# Fitting an antibody to NR2C2AP

How does an antibody cover exposed hydrophobic side chains without stranding the charges beside them? This site on NR2C2AP, from Bugula neritina, mixes both across several strands and loops. The structures and binding outcomes described here are all predictions, with no measured affinities behind them.

Target sequence: MNVLQCVTIAYFKQALRLPEALTALIILMAPFHSLCQQAVGKKDGSENLNPSPSFVSKVSSVLNKDSKTYGKQYLFDGSEETCWNSDAGDLQWVIVKFEGIVSFSQIHLQFQGGFSCSQCTVFCNLDGDHFKEIQKIYPADDNKQQIFTLDSTATGKSIKLLFEQPTDTYGRIIVYNMDFLCSS

Starting antibody Fv: VH: QVQLVQSGAEVKKPGASVKVSCRASGYTFTYGSTSWVRQAPGQGLEWMGWISPYFHDEDYSQKLQGRVTMTTDTSTNTVYMELRTLQSDDTAVYYCARVLVKSLRIDDSSYKIVWGQGTTVTVSS VL: DVVMTQSPLSLPVTLGQPASISCRSSQSLTYNNEYTFLNWFQQGPGQSPRRLIYKGSNRASGVPDRFSGSGSGTDFTLKISRVEAEDVGVYYCMQTFQDDRTFGGGTKVEIK

In silico complex, binder last:
Amino acid sequence: MNVLQCVTIAYFKQALRLPEALTALIILMAPFHSLCQQAVGKKDGSENLNPSPSFVSKVSSVLNKDSKTYGKQYLFDGSEETCWNSDAGDLQWVIVKFEGIVSFSQIHLQFQGGFSCSQCTVFCNLDGDHFKEIQKIYPADDNKQQIFTLDSTATGKSIKLLFEQPTDTYGRIIVYNMDFLCSS
Amino acid sequence: QVQLVQSGAEVKKPGASVKVSCRASGYTFTYGSTSWVRQAPGQGLEWMGWISPYFHDEDYSQKLQGRVTMTTDTSTNTVYMELRTLQSDDTAVYYCARVLVKSLRIDDSSYKIVWGQGTTVTVSS
Amino acid sequence: DVVMTQSPLSLPVTLGQPASISCRSSQSLTYNNEYTFLNWFQQGPGQSPRRLIYKGSNRASGVPDRFSGSGSGTDFTLKISRVEAEDVGVYYCMQTFQDDRTFGGGTKVEIK
């Protein structure tokens, strides 16, 4: 078992207090683990079974610099009532920097329709020297949670999403939810 | 070929600041990061930090956090390193190193690194 | 913070003979047995450093095949199969596993 993976078996066992056989079954049945889930127990009030690694984030802009209302924290809080809302301008982006190395194969995004993009480029930085393009993804301009499965697992310490071809005339991007997921 | 040219030697007093420039000539890479490394007289190499202008990202060594700032001027292809509140143990040769990135779509960690000639900074009272 | 320890500190060698330099890290630099976050640098007298080895064992562009890197986890070795006059200088290992990068103390290679 590799302790450098996004979720460790030992932590999973301790959090649930499950017998070994049931713990092994649950791990086999949980195909993806969130890297950025911040809201503990949001769906059902229970303790988070797959805690995310520590990370910090940075965004290109915030509408009227009002971080209290529209800040980066709302990308990761698991609420459809709060959002990151960029200011006007081209080429809005989000960076997520983890304390350690992570791997992911899925990206989850939920936009506000009319304030999305038709193309998003995914970058990773593994060695700390430079970002490399992993691939492009192509969001739909709607309010639905969208899931993007990567062609292959990406590995890095930092992830950057660059939102290209914005659907808003002034280049504003509104995101209710963002997450990166690894398979076990 | 690509050459990094650093600003000239500097002599500073304790408490002052220094700003060393590093300009790339011959070819511009906007995707690669620039790192700064220093070497005190008779000592080994010490990493100071890096900056990536295209990705709007930078990191500094924990030892120097709060005293060092790296900035870029993409119009002149120049990276600056500023070290504040200088002390005598900041006397060193300061090197910049830039990763030459030709394409972001190719995952090739063998990217070439080009080094500047070094800038001697002497801190004495 | 990852501490990098090199040995020996000084390595006198005879031209044409092999040389071996050791580097040990205070924690593992290997991820999933796929990535080794260990570089080797060479600095000739009065010169800027240059990278020799990346990812533990890969030669950088333009580096002669007499240089090789090996090791994993916490123990790494740089070898020069046949030392030449231009190989004199100080050799450094450096980890890139943490964002706060650290060099080893250096190994000075001299011709006897």

Numbering is sequential along each chain. H: and L: mark the antibody's heavy and light chains, and unprefixed residues belong to the target. Each mutant is built on and compared with the working design, initially the starting antibody, which changes only when a mutant scores above it.

## CDR-H2 and the target's strands

What happens with F to Y at position H:55 and D to E at position H:57? Computed binding goes down. The tyrosine hydrogen-bonds to the F131 backbone but gives up phenylalanine's contacts with F123 and K160. The longer glutamate trades a K97 salt bridge for hydrogen bonds to N125 and S158. These new bonds apparently do not repay the losses.

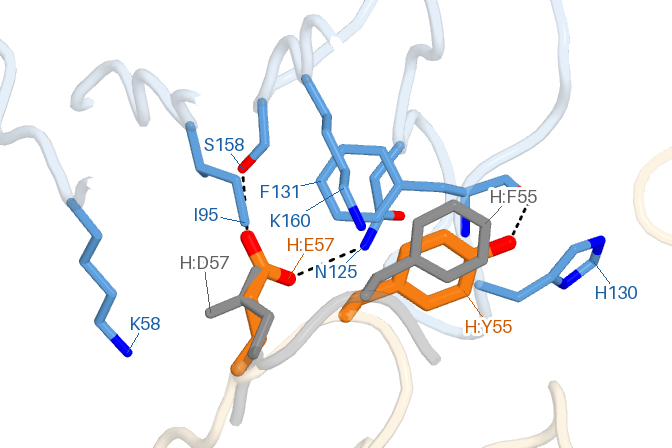
H:F55 to Y and H:D57 to E near F131, N125 and S158, with old side chains gray, new ones orange and target residues blue. Only one of the repeated predictions is pictured each time, with dashes for its possible hydrogen bonds; some don't hold up in repeat predictions, and the text doesn't count them.

What about F to I at position H:55 with Y to R at position L:35? The mutant scores about level and is set aside. Isoleucine keeps F131 and exchanges F123 and K160 for H130. Arginine still lies against L126 and adds a salt bridge to D127, so gains and losses may cancel.

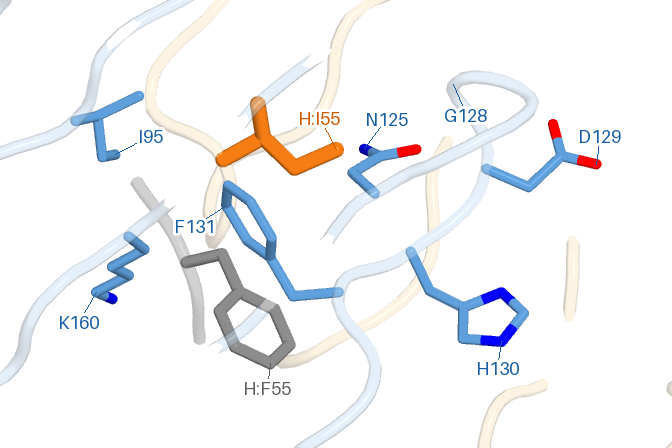
H:F55 to I near H130, F131 and K160.

How does F to I at position H:55 fare alongside F to Y at position L:97 and R to S at position L:101? It scores far below the working design. The original residues reach F131, I101 and the D127 backbone, respectively, but the mutant cannot be placed reliably, so its contacts offer no explanation.

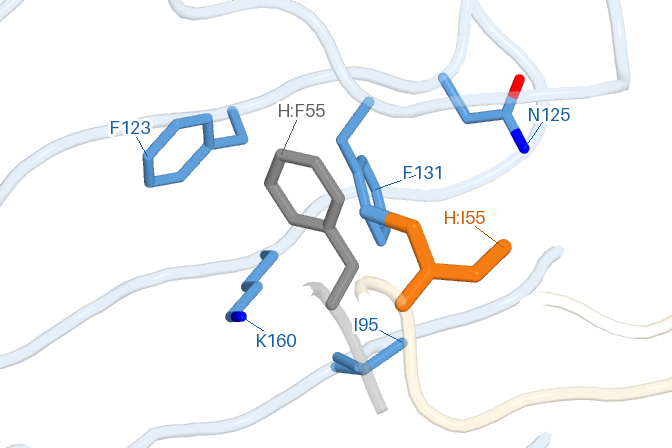
H:F55 to I beside F123, F131 and K160.

What follows from H to G at position H:56 and F to V at position L:37? The result is a much poorer predicted binder. Glycine preserves the backbone hydrogen bond to K58 but has no ring to lay against W93, while valine reaches I101 but no longer L126. H:S33 also loses its backbone pairing with D129.

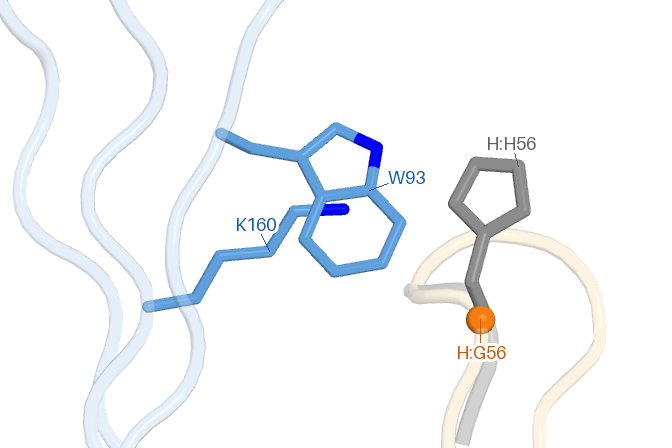
H:H56 to G beside W93 and K160.

## CDR-H3 and the rim

Does R to S at position H:105 matter? Computed binding hardly moves, and arginine stays. It only grazes E133, and serine makes no lasting contact, suggesting there is little to lose in this background.

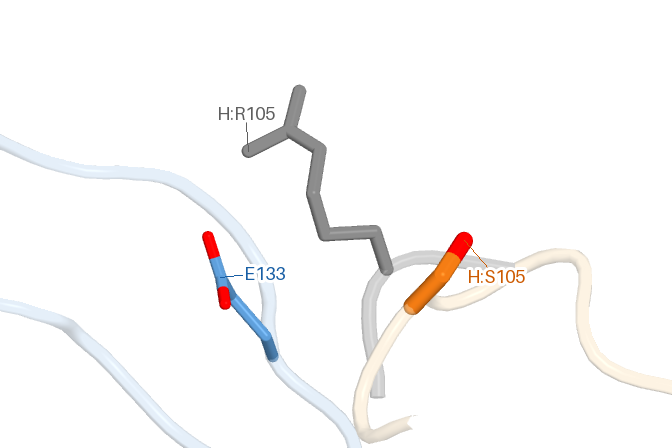
H:R105 to S near E133.

What comes of I to R at position H:106, Y to F at position L:31 and R to Q at position L:101? The mutant roughly ties and is not kept. Position H:106 remains peripheral. Phenylalanine loses the hydrogen bond to S103 but retains I101 and T155 and adds V102, while glutamine gives up arginine's bond to the D127 backbone.

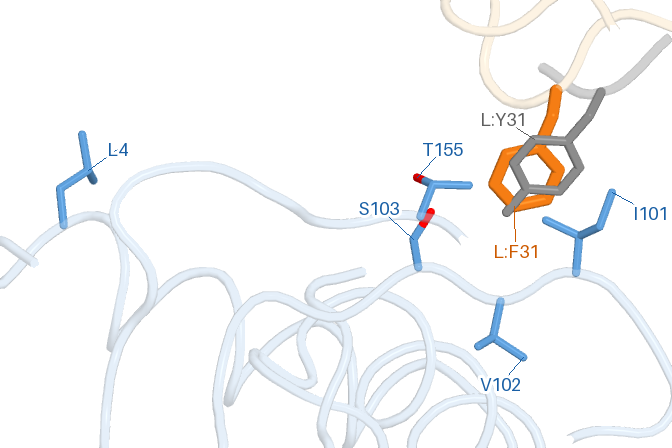
L:Y31 to F among I101, V102, S103 and T155.

## The D129 loop and its surroundings

What does S to N at position H:33 do? It is predicted to stabilize the complex, and it enters the working design. Both residues pair backbone to backbone with D129. Asparagine replaces serine's additional bond to the D129 backbone with one to the G128 backbone, and rests against D129. Its longer, polar side chain seems to fit this loop more closely.

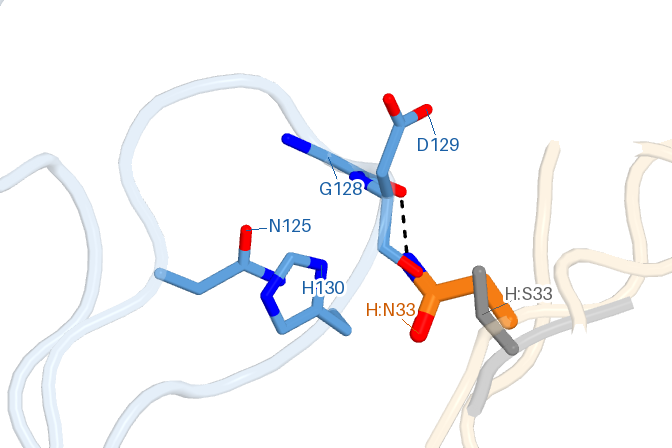
H:S33 to N beside G128 and D129.

And R to T at position H:105 with Y to T at position L:31? Computed binding goes down sharply. In the working design H:R105 now forms a salt bridge with E133, which threonine cannot replace. At L:31, threonine only skims I101, where tyrosine covers I101 and T155 and bonds to S103. Either loss could matter.

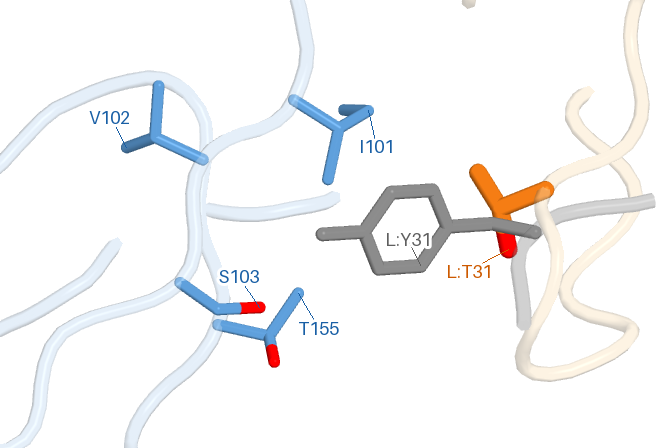
L:Y31 to T near I101, S103 and T155.

How do V to W at position H:99, I to L at position H:106 and F to V at position L:97 combine? They make a poorer predicted binder. Tryptophan finds no partner beyond D129, and leucine stays marginal. L:V97 gains a backbone bond to K157 but loses the ring's contact with I101. The salt bridge from H:D107 to K132 also disappears.

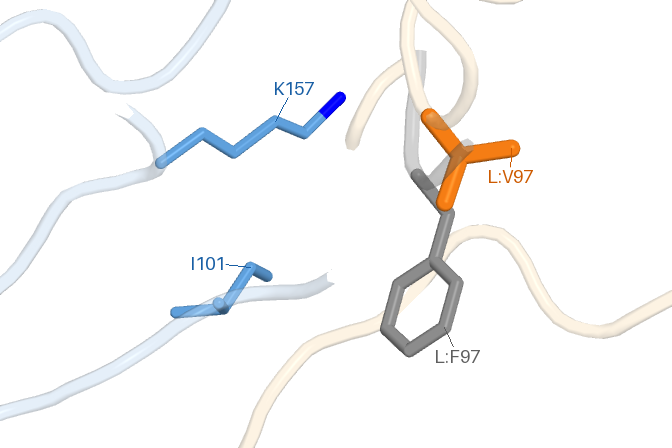
L:F97 to V near I101 and K157.

What is the effect of N to R at position H:33 and F to S at position H:55? The pair is predicted to destabilize the complex greatly. Arginine lies along G128 and D129 without asparagine's hydrogen bond to G128. Serine still meets F131 but appears too small to span F123 and K160 as well.

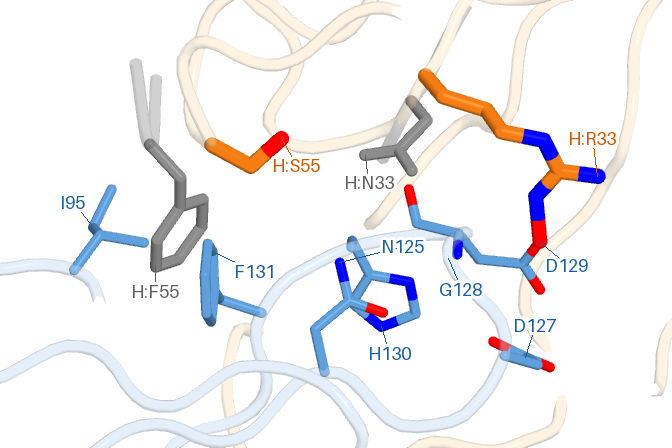
H:N33 to R and H:F55 to S near G128, D129 and F131.

What if N to S at position H:33 accompanies S to D at position H:52 and R to N at position L:101? This mutant scores below the working design. The bonds to the G128 and D127 backbones are lost, and the new aspartate only brushes H130 and F131, with no salt bridge to offset its charge.

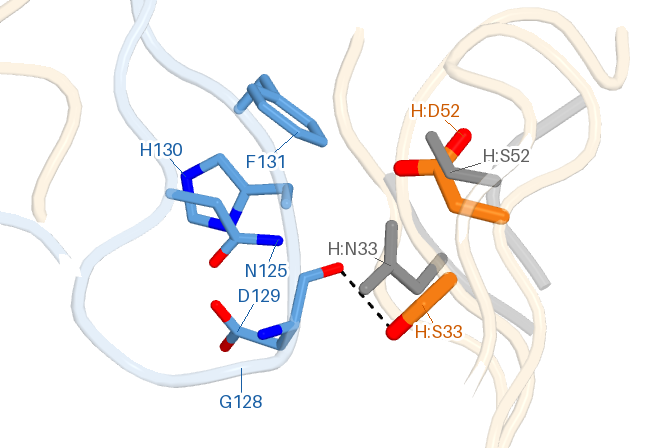
H:N33 to S and H:S52 to D near G128, D129 and F131.

How does the interface respond to G to I at position H:32? Computed binding goes down steeply. Isoleucine makes fuller contact with H130 than glycine does, but neighbouring H:N33 loses its hydrogen bonds to both G128 and D129. Since this mutation stands alone, added bulk here probably disturbs the fit between the two loops.

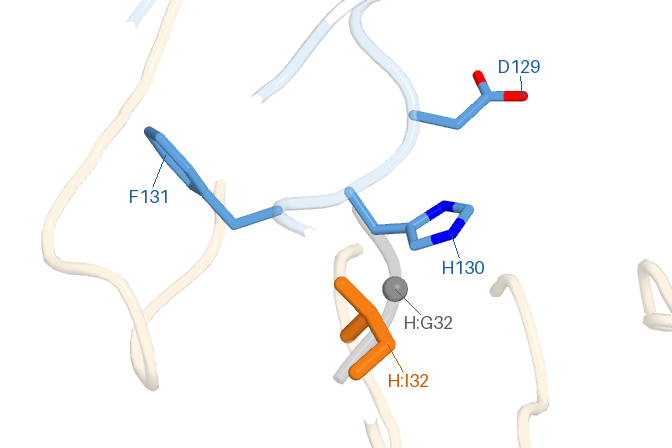
H:G32 to I beside D129, H130 and F131.

## The hydrophobic patch and flanking lysines

Where do F to Y at position L:37, T to R at position L:96 and F to I at position L:97 lead? They give a far poorer predicted binder. Both original phenylalanines touch I101, and the threonine sits near D127. No dependable arrangement emerges for the mutant, leaving the cause unresolved.

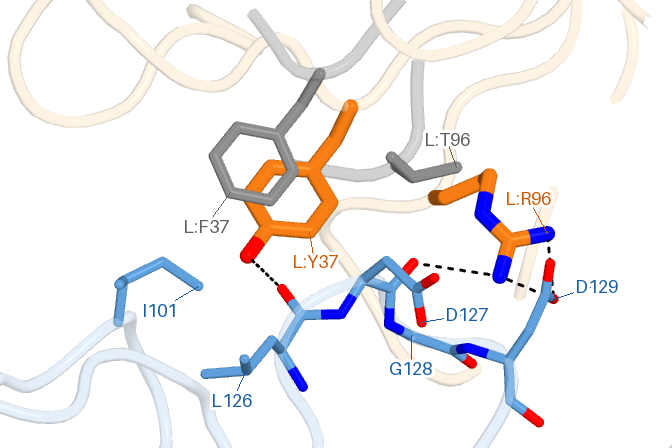
L:F37 to Y and L:T96 to R near I101, L126 and D127.

What about D to T at position H:108, Y to A at position H:111 and Y to N at position L:31? The mutant scores far below the working design. It removes the rings that meet H130 and I101, along with a peripheral aspartate, but its placement is too uncertain to show which loss matters.

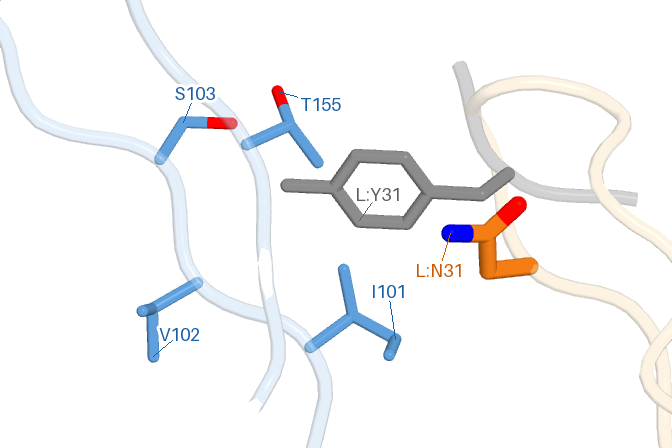
L:Y31 to N near I101, S103 and T155.

What results from Y to F at position L:35 and D to T at position L:99? Computed binding goes up, and both mutations are carried forward. Phenylalanine keeps L126 and adds T155. Threonine gives up the K157 salt bridge, leaving only glancing contacts. A less polar ring may suit this patch, or the exposed bridge may be worth little; their effects cannot be separated.

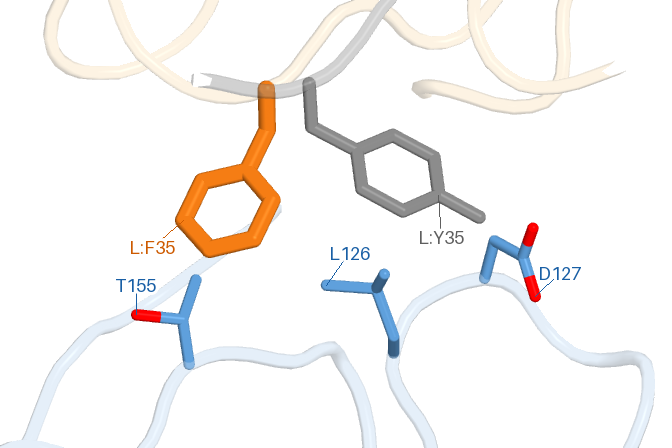
L:Y35 to F beside L126, D127 and T155.

How do G to Q at position H:32, D to E at position H:57 and D to W at position H:59 fare? Together they are predicted to destabilize the complex severely. Glutamate and tryptophan still touch K97, but both aspartate salt bridges to it vanish. Glutamine finds no steady partner, and H:N33 loses its bonds to G128 and D129, just as it does next to isoleucine.

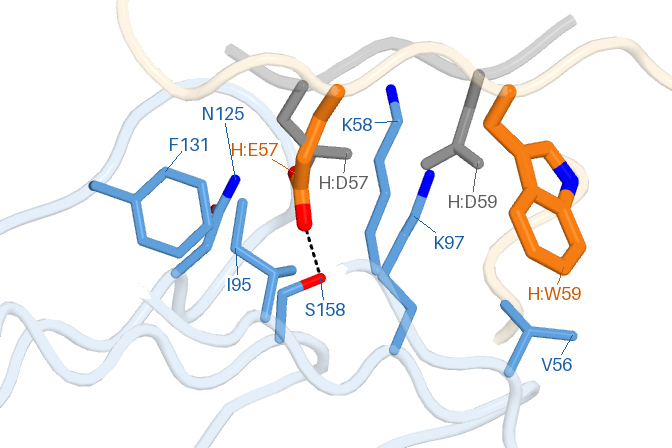
H:D57 to E and H:D59 to W near I95, K97 and S158.

What happens with Y to F at position L:31, F to L at position L:37 and R to Q at position L:101? The mutant is a better predicted binder and becomes the working design. Phenylalanine holds I101 and T155 without bonding to S103, and leucine retains only L126. Glutamine keeps the bond to the D127 backbone but drops the D129 salt bridge that arginine makes in this background. H:D57 gains a salt bridge to K58, yet the changes are mostly losses and do not readily explain the improvement.

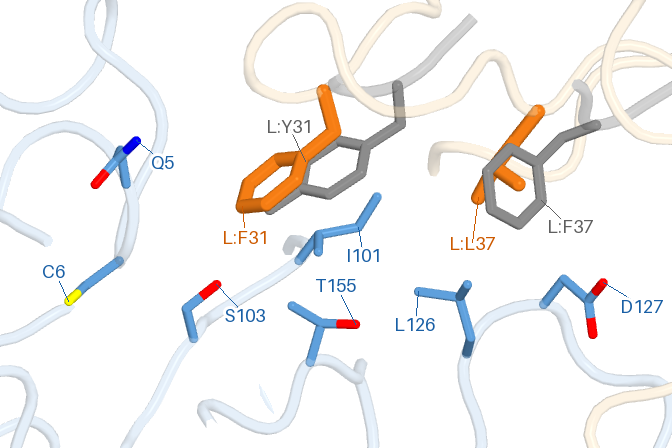
L:Y31 to F and L:F37 to L near I101, L126 and T155.

## The whole interface

That mutant is the best design overall and scores far above the start, with a confidently modelled interface. Its new residues are H:N33, L:F31, L:F35, L:L37, L:T99 and L:Q101.

Final design: VH: QVQLVQSGAEVKKPGASVKVSCRASGYTFTYGNTSWVRQAPGQGLEWMGWISPYFHDEDYSQKLQGRVTMTTDTSTNTVYMELRTLQSDDTAVYYCARVLVKSLRIDDSSYKIVWGQGTTVTVSS VL: DVVMTQSPLSLPVTLGQPASISCRSSQSLTFNNEFTLLNWFQQGPGQSPRRLIYKGSNRASGVPDRFSGSGSGTDFTLKISRVEAEDVGVYYCMQTFQTDQTFGGGTKVEIK

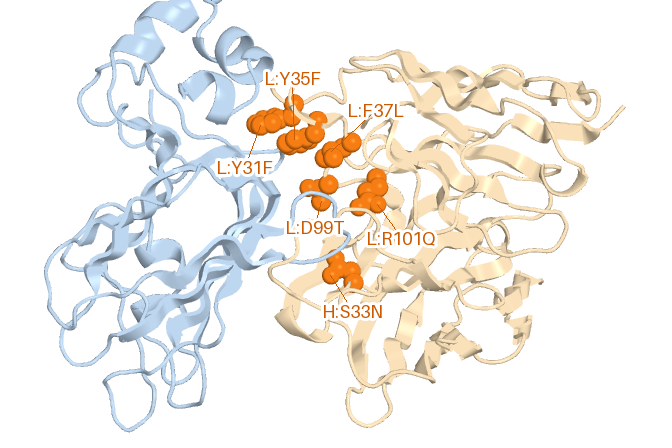
The final complex, with the target pale blue, the antibody pale orange and side chains that differ from the start as orange spheres.

What does this target want from a binder? The predictions favor hydrogen bonds to the backbone from D127 to D129, supplied by H:N33 and by glutamine or arginine at L:101. Asparagine at H:33 is the only gain traced to a single mutation. Along the strands, they favor aspartates at H:57 and H:59 facing K97, and rings at H:55 and H:56 against F131 and W93, although isoleucine at H:55 is tolerated in one combination. Over I101, L126 and T155, they favor sizeable hydrophobic side chains: phenylalanines at L:31, L:35 and L:97, with leucine at L:37.

The clearest thing to avoid is bulk in place of H:G32. The combined mutants also argue, less directly, against lengthening H:D57 or replacing the interface rings with small side chains.